Designing an antibody Fv against a bacterial deacylase

The target is bacterial Cys-tRNA(Pro)/Cys-tRNA(Cys) deacylase: MVGRETRRYNASMSKSKHVSETPATQFLRRHKVEFGEHPYDYVDHGGTEESARQLGVDEHRVIKTLVMEDEHAKPLIVLMHGDRTVSTKNLARQTGAKRIEPCKPEVANRHSGFLVGGTSPFGTRKAMPVYVESSILDLDVIYLNGGRRGYLVSIDPKLLTGLLNAKSVQCASVD

The starting Fv, numbered sequentially along each chain: VH: EVQLVQSGAEVKKPGESLKISCKGSGYTFTKFVIGWVRQMPGKGLEWMGIIDPRDSETRYSPSFQGQVTISADKSISTAYLQWSSLKASDTAMYYCARVNPFFGHFFFWGQGTLVTVSS VL: DIQMTQSPSSLSASVGDRVTITCRASQSIKKKLNWYQQKPGKAPKLLIYAASVRQSGVPSRFSGSGSGTDFTLTISSLQPEDFATYYCQQGYGDPWTFGQGTKVEVK

In silico complex, binder last:
């Protein structure tokens, strides 16, 4: 969507007056990505189920940004549907790692430069390999954390490979 | 549970004023844009305008600019649609809804308020 | 204003039928096309936004497609609860505008 060419892109309301920029939105703007902004009330431990409920969207389209580490404690990002979990065994096999585990929250914060609950794959403090669950790329709209708690951005998921050099993997599990 | 509860039906005469309400609950009212939609008897849907309840910034459809006032009182989580002088042609169902301004859609609707204006 | 024209204005169908409703915009609206269902005496309900994205809780028998000026809502196997009026709406240009509606009636 180009947006803005008819009535300044259907921005009847100013986007910037309600949300401060984050490193994630700054990244997206530098790359001239058109994205939607979707604030909501952050709920501790509410996860993607709660943000999906508040925004009235399918949790399958709300994407978790998970900071994980391999057996050498090297960080990586996995993008996964809100209503699926990561098979770390399948992910390790496909990345060539011996073992992959989630980072503890404080470790994830240090690597990404975001607080857990607001972690975005865009504009991270450290460059990390990004892996995306392949079925995410089949969607036409997704919602990701925008770099602060209580704030999602919507984008075309097909942009992930170019913007982040994201590598497609098949690691979704229903449990 | 998210709800938008609108005030009850109104029967009015031409020239009278009216203010109808839309109260949001189950969410933080100031986080979401509210829109108003008119449906005249037997007719389709018409977008009237939107309001951001945080600062009361409003945008009107040109057809309704100057014809109605859209406002909000964030302290009681309520949006309003108001006429200073009703006309018979204002007879319609009026809906409020939560709006996603990026995609331009109305994703959660109030139950509607029927306004009848007749001599 | 961007005019939205639906076809047909009404149709009769039986449970189990495949129903197709089209919507044409007077100029490109890219993919900012939304579909609503409205039953008598009830508020409209969002079915599809962004041309093809199903709203949360909407059955998979509803699908949307299209881009630019021509859009389609499809109900793959009509159910008794699907007899209603359907509206398309563009969220691209100011003012946002609706189609005139398509009434789906029991045959």

All structures and outcomes here are computed predictions about the interface, not measurements.

Heavy Arg98 hydrogen-bonds to the backbone of target Gln54. How does heavy R98Y stack up against the starting design on predicted binding? Far behind it. The mutant cannot be placed reliably on the target, so its contacts are unknown. Tyrosine may be unable to reproduce arginine's reach to the backbone.

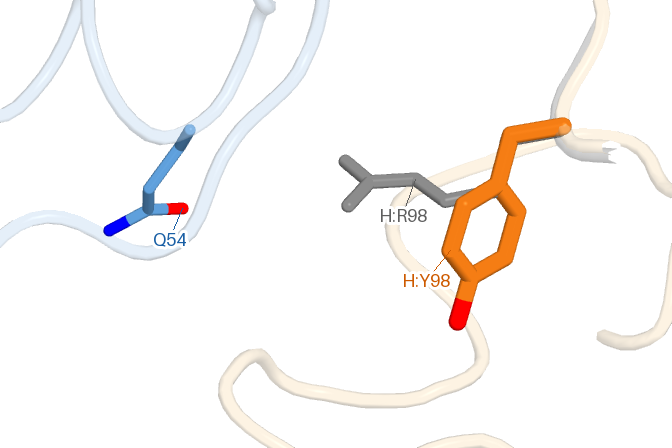
Heavy R98Y is overlaid on the earlier pose by target Gln54, with the old side chain gray, the new orange and the target blue. In every panel, a dashed line is a polar contact in that particular model; only those that persist from model to model count as bonds in the text.

Light Tyr49, in the framework, hydrogen-bonds to target Tyr143. Is light Y49S predicted to harm binding? Yes, severely. Again no dependable pose emerges. Serine keeps a hydroxyl but is probably too short to span the gap.

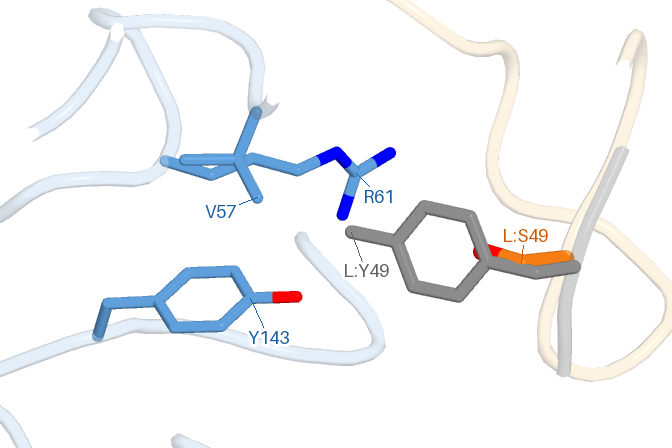
Light Y49S is overlaid on the earlier pose by target Val57, Arg61 and Tyr143.

Light Y49H replaces the same partner of target Tyr143. Does it compromise modelled binding? No, it strengthens it, and this mutant becomes the running best. Histidine keeps the hydrogen bond, while the pose shifts and heavy Lys31 gains a salt bridge to target Asp41. A polar ring seems to supply the reach that serine lacks.

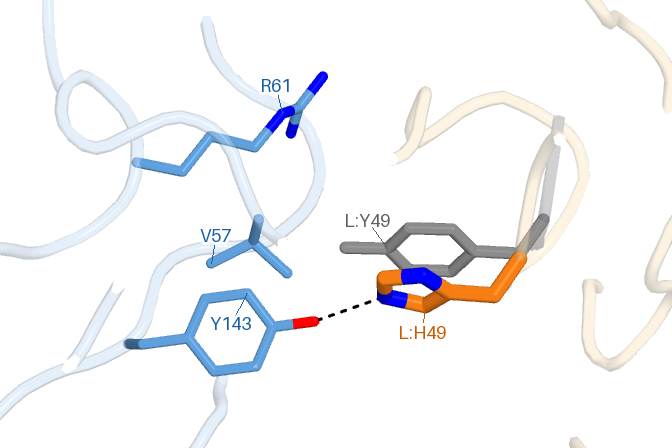
Light Y49H appears with target Val57, Arg61 and Tyr143.

Light Val53, in CDR-L2, rests against target Arg61 and Val141. Is light V53A predicted to be better, worse or a tie? Better, and the swap is kept. Alanine retains only the Arg61 contact and the pose shifts, so less bulk may let the loop settle more comfortably.

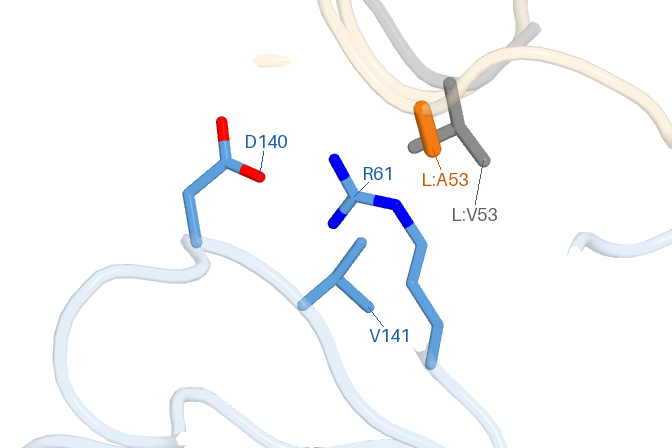
Light V53A appears with target Arg61, Asp140 and Val141.

In CDR-H3, heavy Pro101 grazes target Met13 and Ser14, and heavy Phe103 lies against target His38, Val141 and Tyr143. How does heavy P101L with F103I compare with the running best on predicted binding? It falls behind. In a shifted pose, Leu101 meets target Met13, Ile103 meets target Val57 and Tyr143, and heavy Asn100 loses its hydrogen bond to His38. Losing either proline's stiffness or the aromatic ring could be responsible.

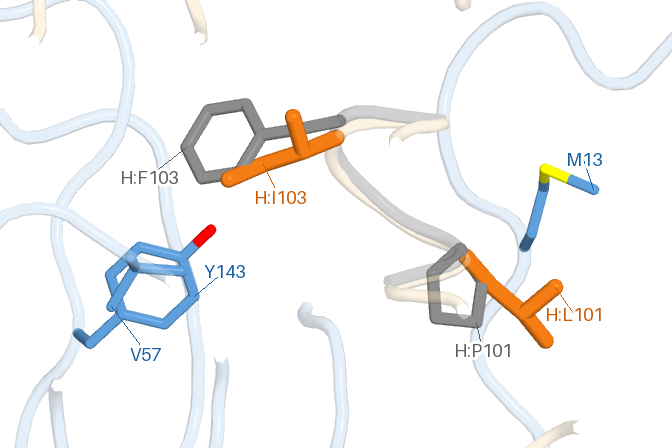
Heavy P101L and F103I appear with target Met13, Val57 and Tyr143, the old binder overlaid on the new pose.

Light Asp94, in CDR-L3, has no lasting contact with the target. Is light D94L expected to harm binding? No, it is likely neutral, and is not kept. The pose shifts, but leucine finds no steady partner either, which may explain the tie.

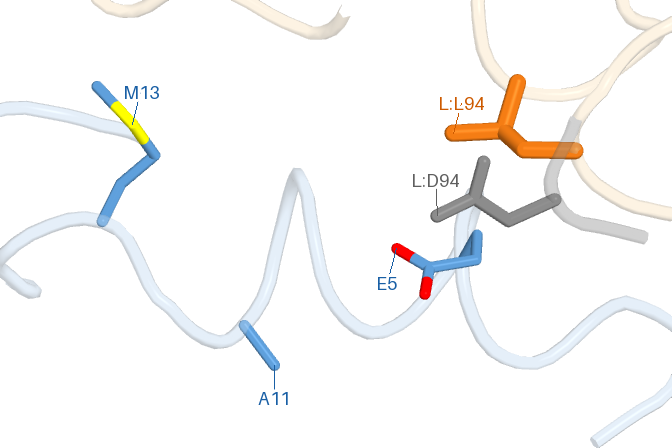
Light D94L appears with target Glu5, Ala11 and Met13.

Heavy Asn100 hydrogen-bonds to target His38. Does heavy N100D compromise predicted binding? No, it improves it and joins the running best. Aspartate keeps the bond, and its negative charge plausibly makes it a better partner for histidine. Elsewhere, heavy Phe103 gains contact with target Ser154.

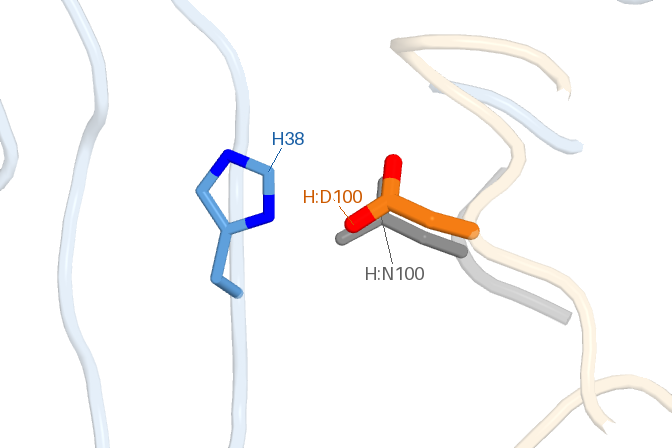
Heavy N100D appears with target His38.

Light Asp94 now touches target Tyr9. On this background, is light D94L predicted to be better, worse or a tie? A tie, so aspartate stays. Leucine touches target Ala11 instead, apparently trading one peripheral contact for another.

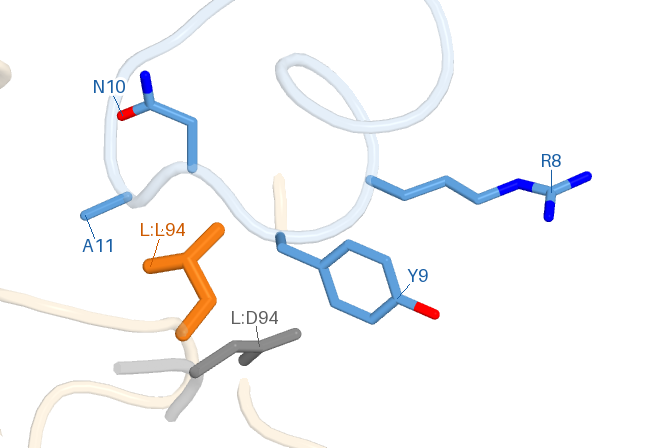
Light D94L appears with target Arg8, Tyr9, Asn10 and Ala11.

Heavy Thr28, in CDR-H1, hydrogen-bonds to target Asp41 through both backbone and side chain. Where does heavy T28R stand against the running best on computed binding? Behind it. Arginine keeps the backbone bond and forms a salt bridge with Asp41. Losses elsewhere may outweigh this, including the bridge from heavy Glu57 to target Lys17 and heavy Phe107's contact with target Leu55.

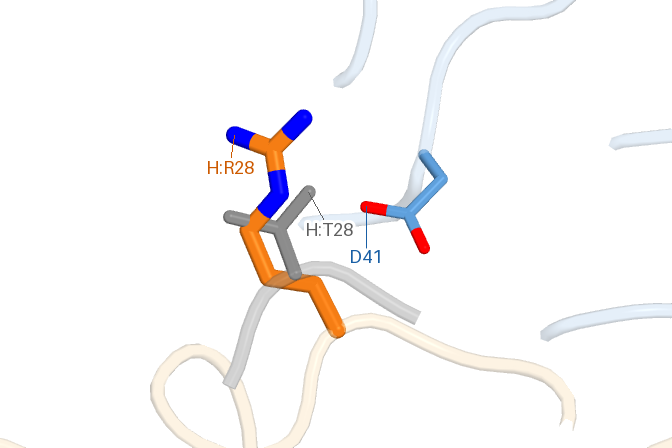
Heavy T28R appears with target Asp41.

Heavy Asp55 forms a salt bridge with target Lys17, while heavy Phe103 sits against target His38, Val141, Tyr143 and Ser154. Is heavy D55L with F103I predicted to harm binding? Yes, greatly. The pose shifts, Leu55 merely brushes target Ser16, and Ile103 keeps only His38 and Tyr143. The lost charge pair and reduced packing are both plausible causes, and neither swap is tested alone.

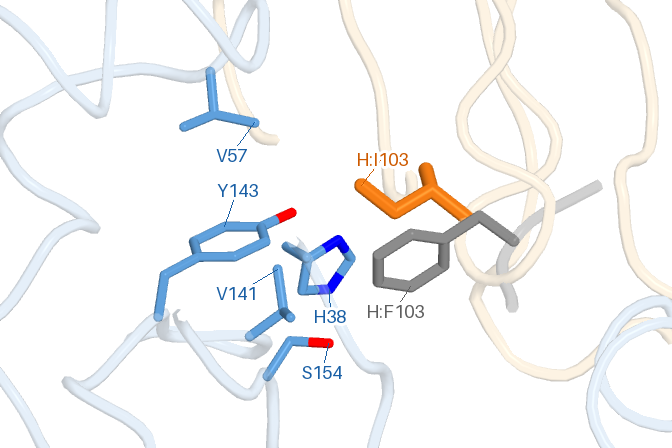
Heavy F103I appears with target His38, Val57, Val141, Tyr143 and Ser154.

Heavy Phe107 lies against target Leu55 and Gly56. Does heavy F107Y compromise binding? No, predicted binding is intact, though the swap is not adopted. Tyrosine touches the same residues, suggesting that the ring does the work and the hydroxyl adds little.

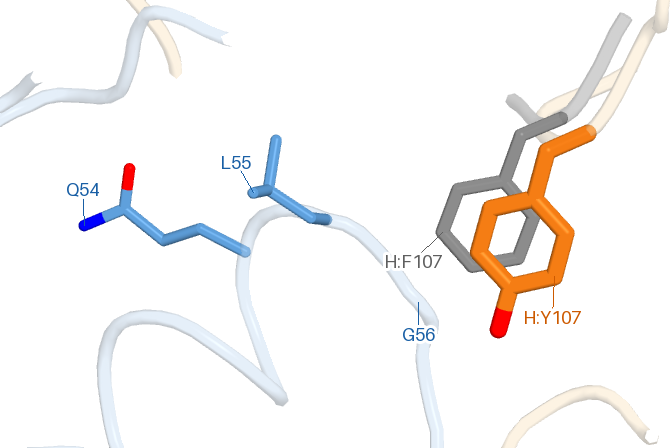
Heavy F107Y appears with target Gln54, Leu55 and Gly56.

Heavy Asp100 hydrogen-bonds to target His38, and light Asp94 touches target Tyr9. Is heavy D100L with light D94L predicted to be better, worse or a tie? Worse. Light Leu94 adds a backbone hydrogen bond to target Thr6, but heavy Leu100 cannot bond to His38, and heavy Phe103 loses target His38 and Tyr143. Since D94L alone is neutral, D100L is the likelier cause.

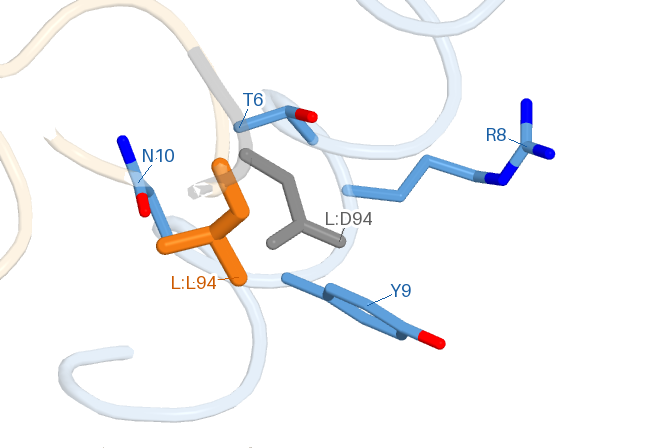
Light D94L appears with target Thr6, Arg8, Tyr9 and Asn10.

Heavy Tyr27 makes only glancing contact with target Asp41. How does heavy Y27N stack up against the running best on predicted binding? Far behind it. Asparagine touches Asp41 just as lightly, so the contacts do not explain the drop. The ring may support the shape of CDR-H1.

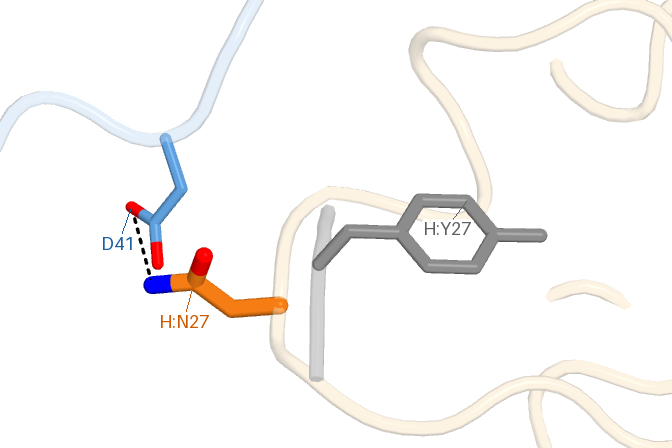
Heavy Y27N appears with target Asp41, the old binder overlaid on the new pose.

Light His49 hydrogen-bonds to target Tyr143. Is the reversal, light H49Y, expected to harm binding? No, it is likely neutral, and histidine stays. Tyrosine keeps the bond and adds contact with target Val141, while light Lys31 loses a salt bridge to target Asp140. Histidine's earlier advantage seems to depend on the surrounding sequence.

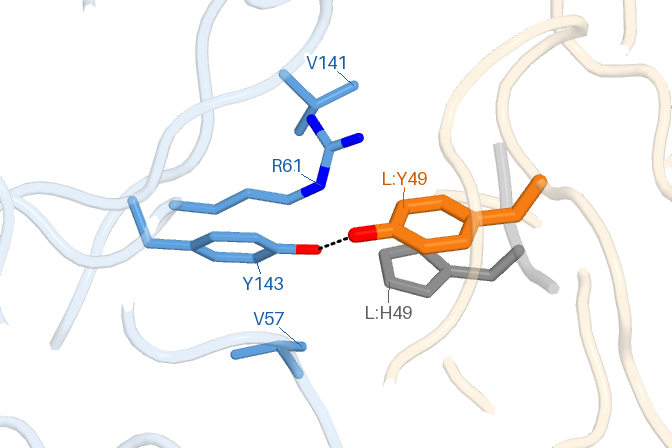
Light H49Y appears with target Val57, Arg61, Val141 and Tyr143.

Heavy Thr28 and light His49 hydrogen-bond to target Asp41 and Tyr143, respectively. Does combining heavy T28R with light H49Y compromise predicted binding? No, it strengthens it, and both swaps enter the running best. Arg28 forms a salt bridge with Asp41 but gives up the backbone bond, while Tyr49 bonds to Tyr143 and touches target Val141. Heavy Gly26 gains a backbone hydrogen bond to target Arg53, and heavy Lys31 and Phe32 meet target Tyr40. Neither swap helps alone on this background, so the gain probably lies in how they seat the interface together.

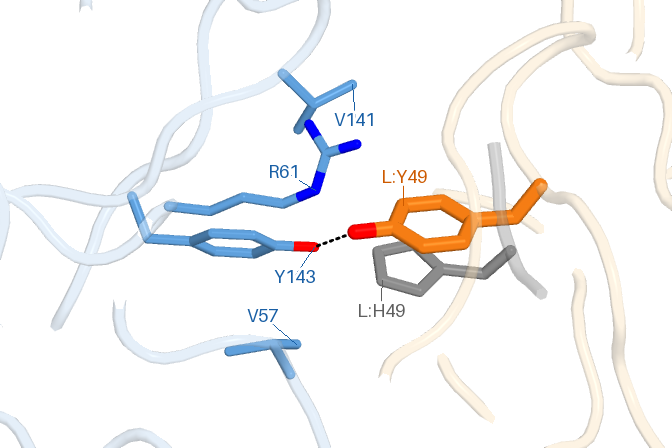
Light H49Y appears in the double mutant with target Val57, Arg61, Val141 and Tyr143.

Heavy Arg54 only skims target Lys17, and light Asp94 again lacks a steady partner. Is heavy R54E with light D94L predicted to be better, worse or a tie? A tie, and neither is kept. Glu54 makes no lasting contact despite a charge that would suit lysine, and Leu94 lies against target Asn10 and Ala11. Both positions appear peripheral.

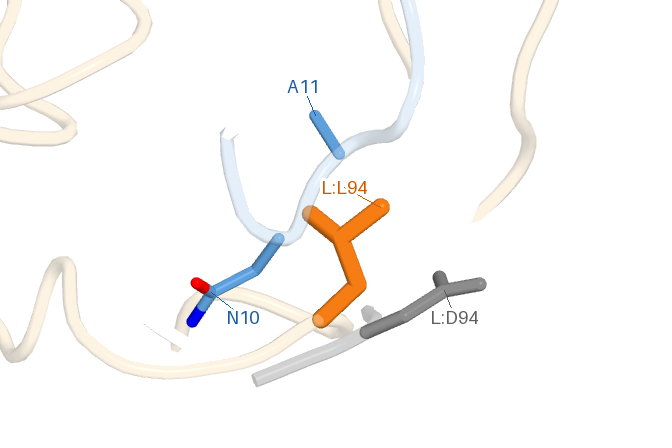
Light D94L appears with target Asn10 and Ala11.

The best design overall carries heavy T28R, heavy N100D and light V53A, with light Tyr49 restored. It has a confidently modelled interface and is predicted to bind far better than the start: VH: EVQLVQSGAEVKKPGESLKISCKGSGYRFTKFVIGWVRQMPGKGLEWMGIIDPRDSETRYSPSFQGQVTISADKSISTAYLQWSSLKASDTAMYYCARVDPFFGHFFFWGQGTLVTVSS VL: DIQMTQSPSSLSASVGDRVTITCRASQSIKKKLNWYQQKPGKAPKLLIYAASARQSGVPSRFSGSGSGTDFTLTISSLQPEDFATYYCQQGYGDPWTFGQGTKVEVK

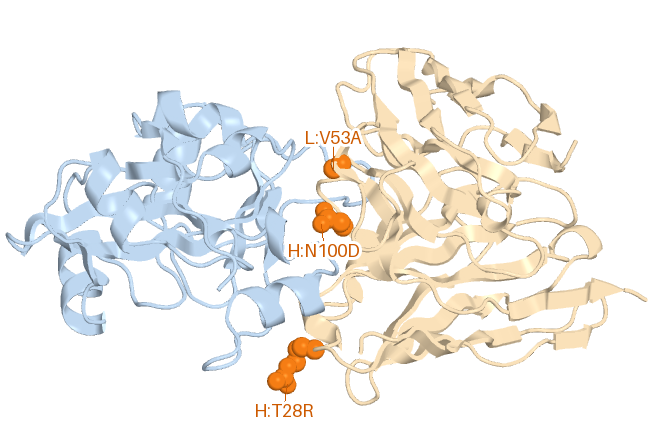
The final complex shows the target in pale blue and the binder in pale orange, with side chains changed from the start as orange spheres.

Against this target, the predictions favor a heavy CDR-H3 with Arg98 reaching the backbone of target Gln54 and Asp100 bonding to target His38. They probably also favor aromatic heavy Phe103 against target His38, Val141 and Tyr143, although it is only changed alongside other swaps. Heavy position 107 accepts phenylalanine or tyrosine. On the light chain, they favor a hydrogen-bonding ring at 49 for target Tyr143 and a small side chain at 53. Heavy Arg28, facing target Asp41, helps when paired with light Tyr49 but hurts with His49.

The predictions argue against shrinking light 49 to serine, replacing the polar contacts at heavy 98 and 100 with tyrosine and leucine respectively, or removing the ring of heavy Tyr27, however little it touches the target. New contacts from light 94 to the target's N-terminal stretch bring no predicted gain.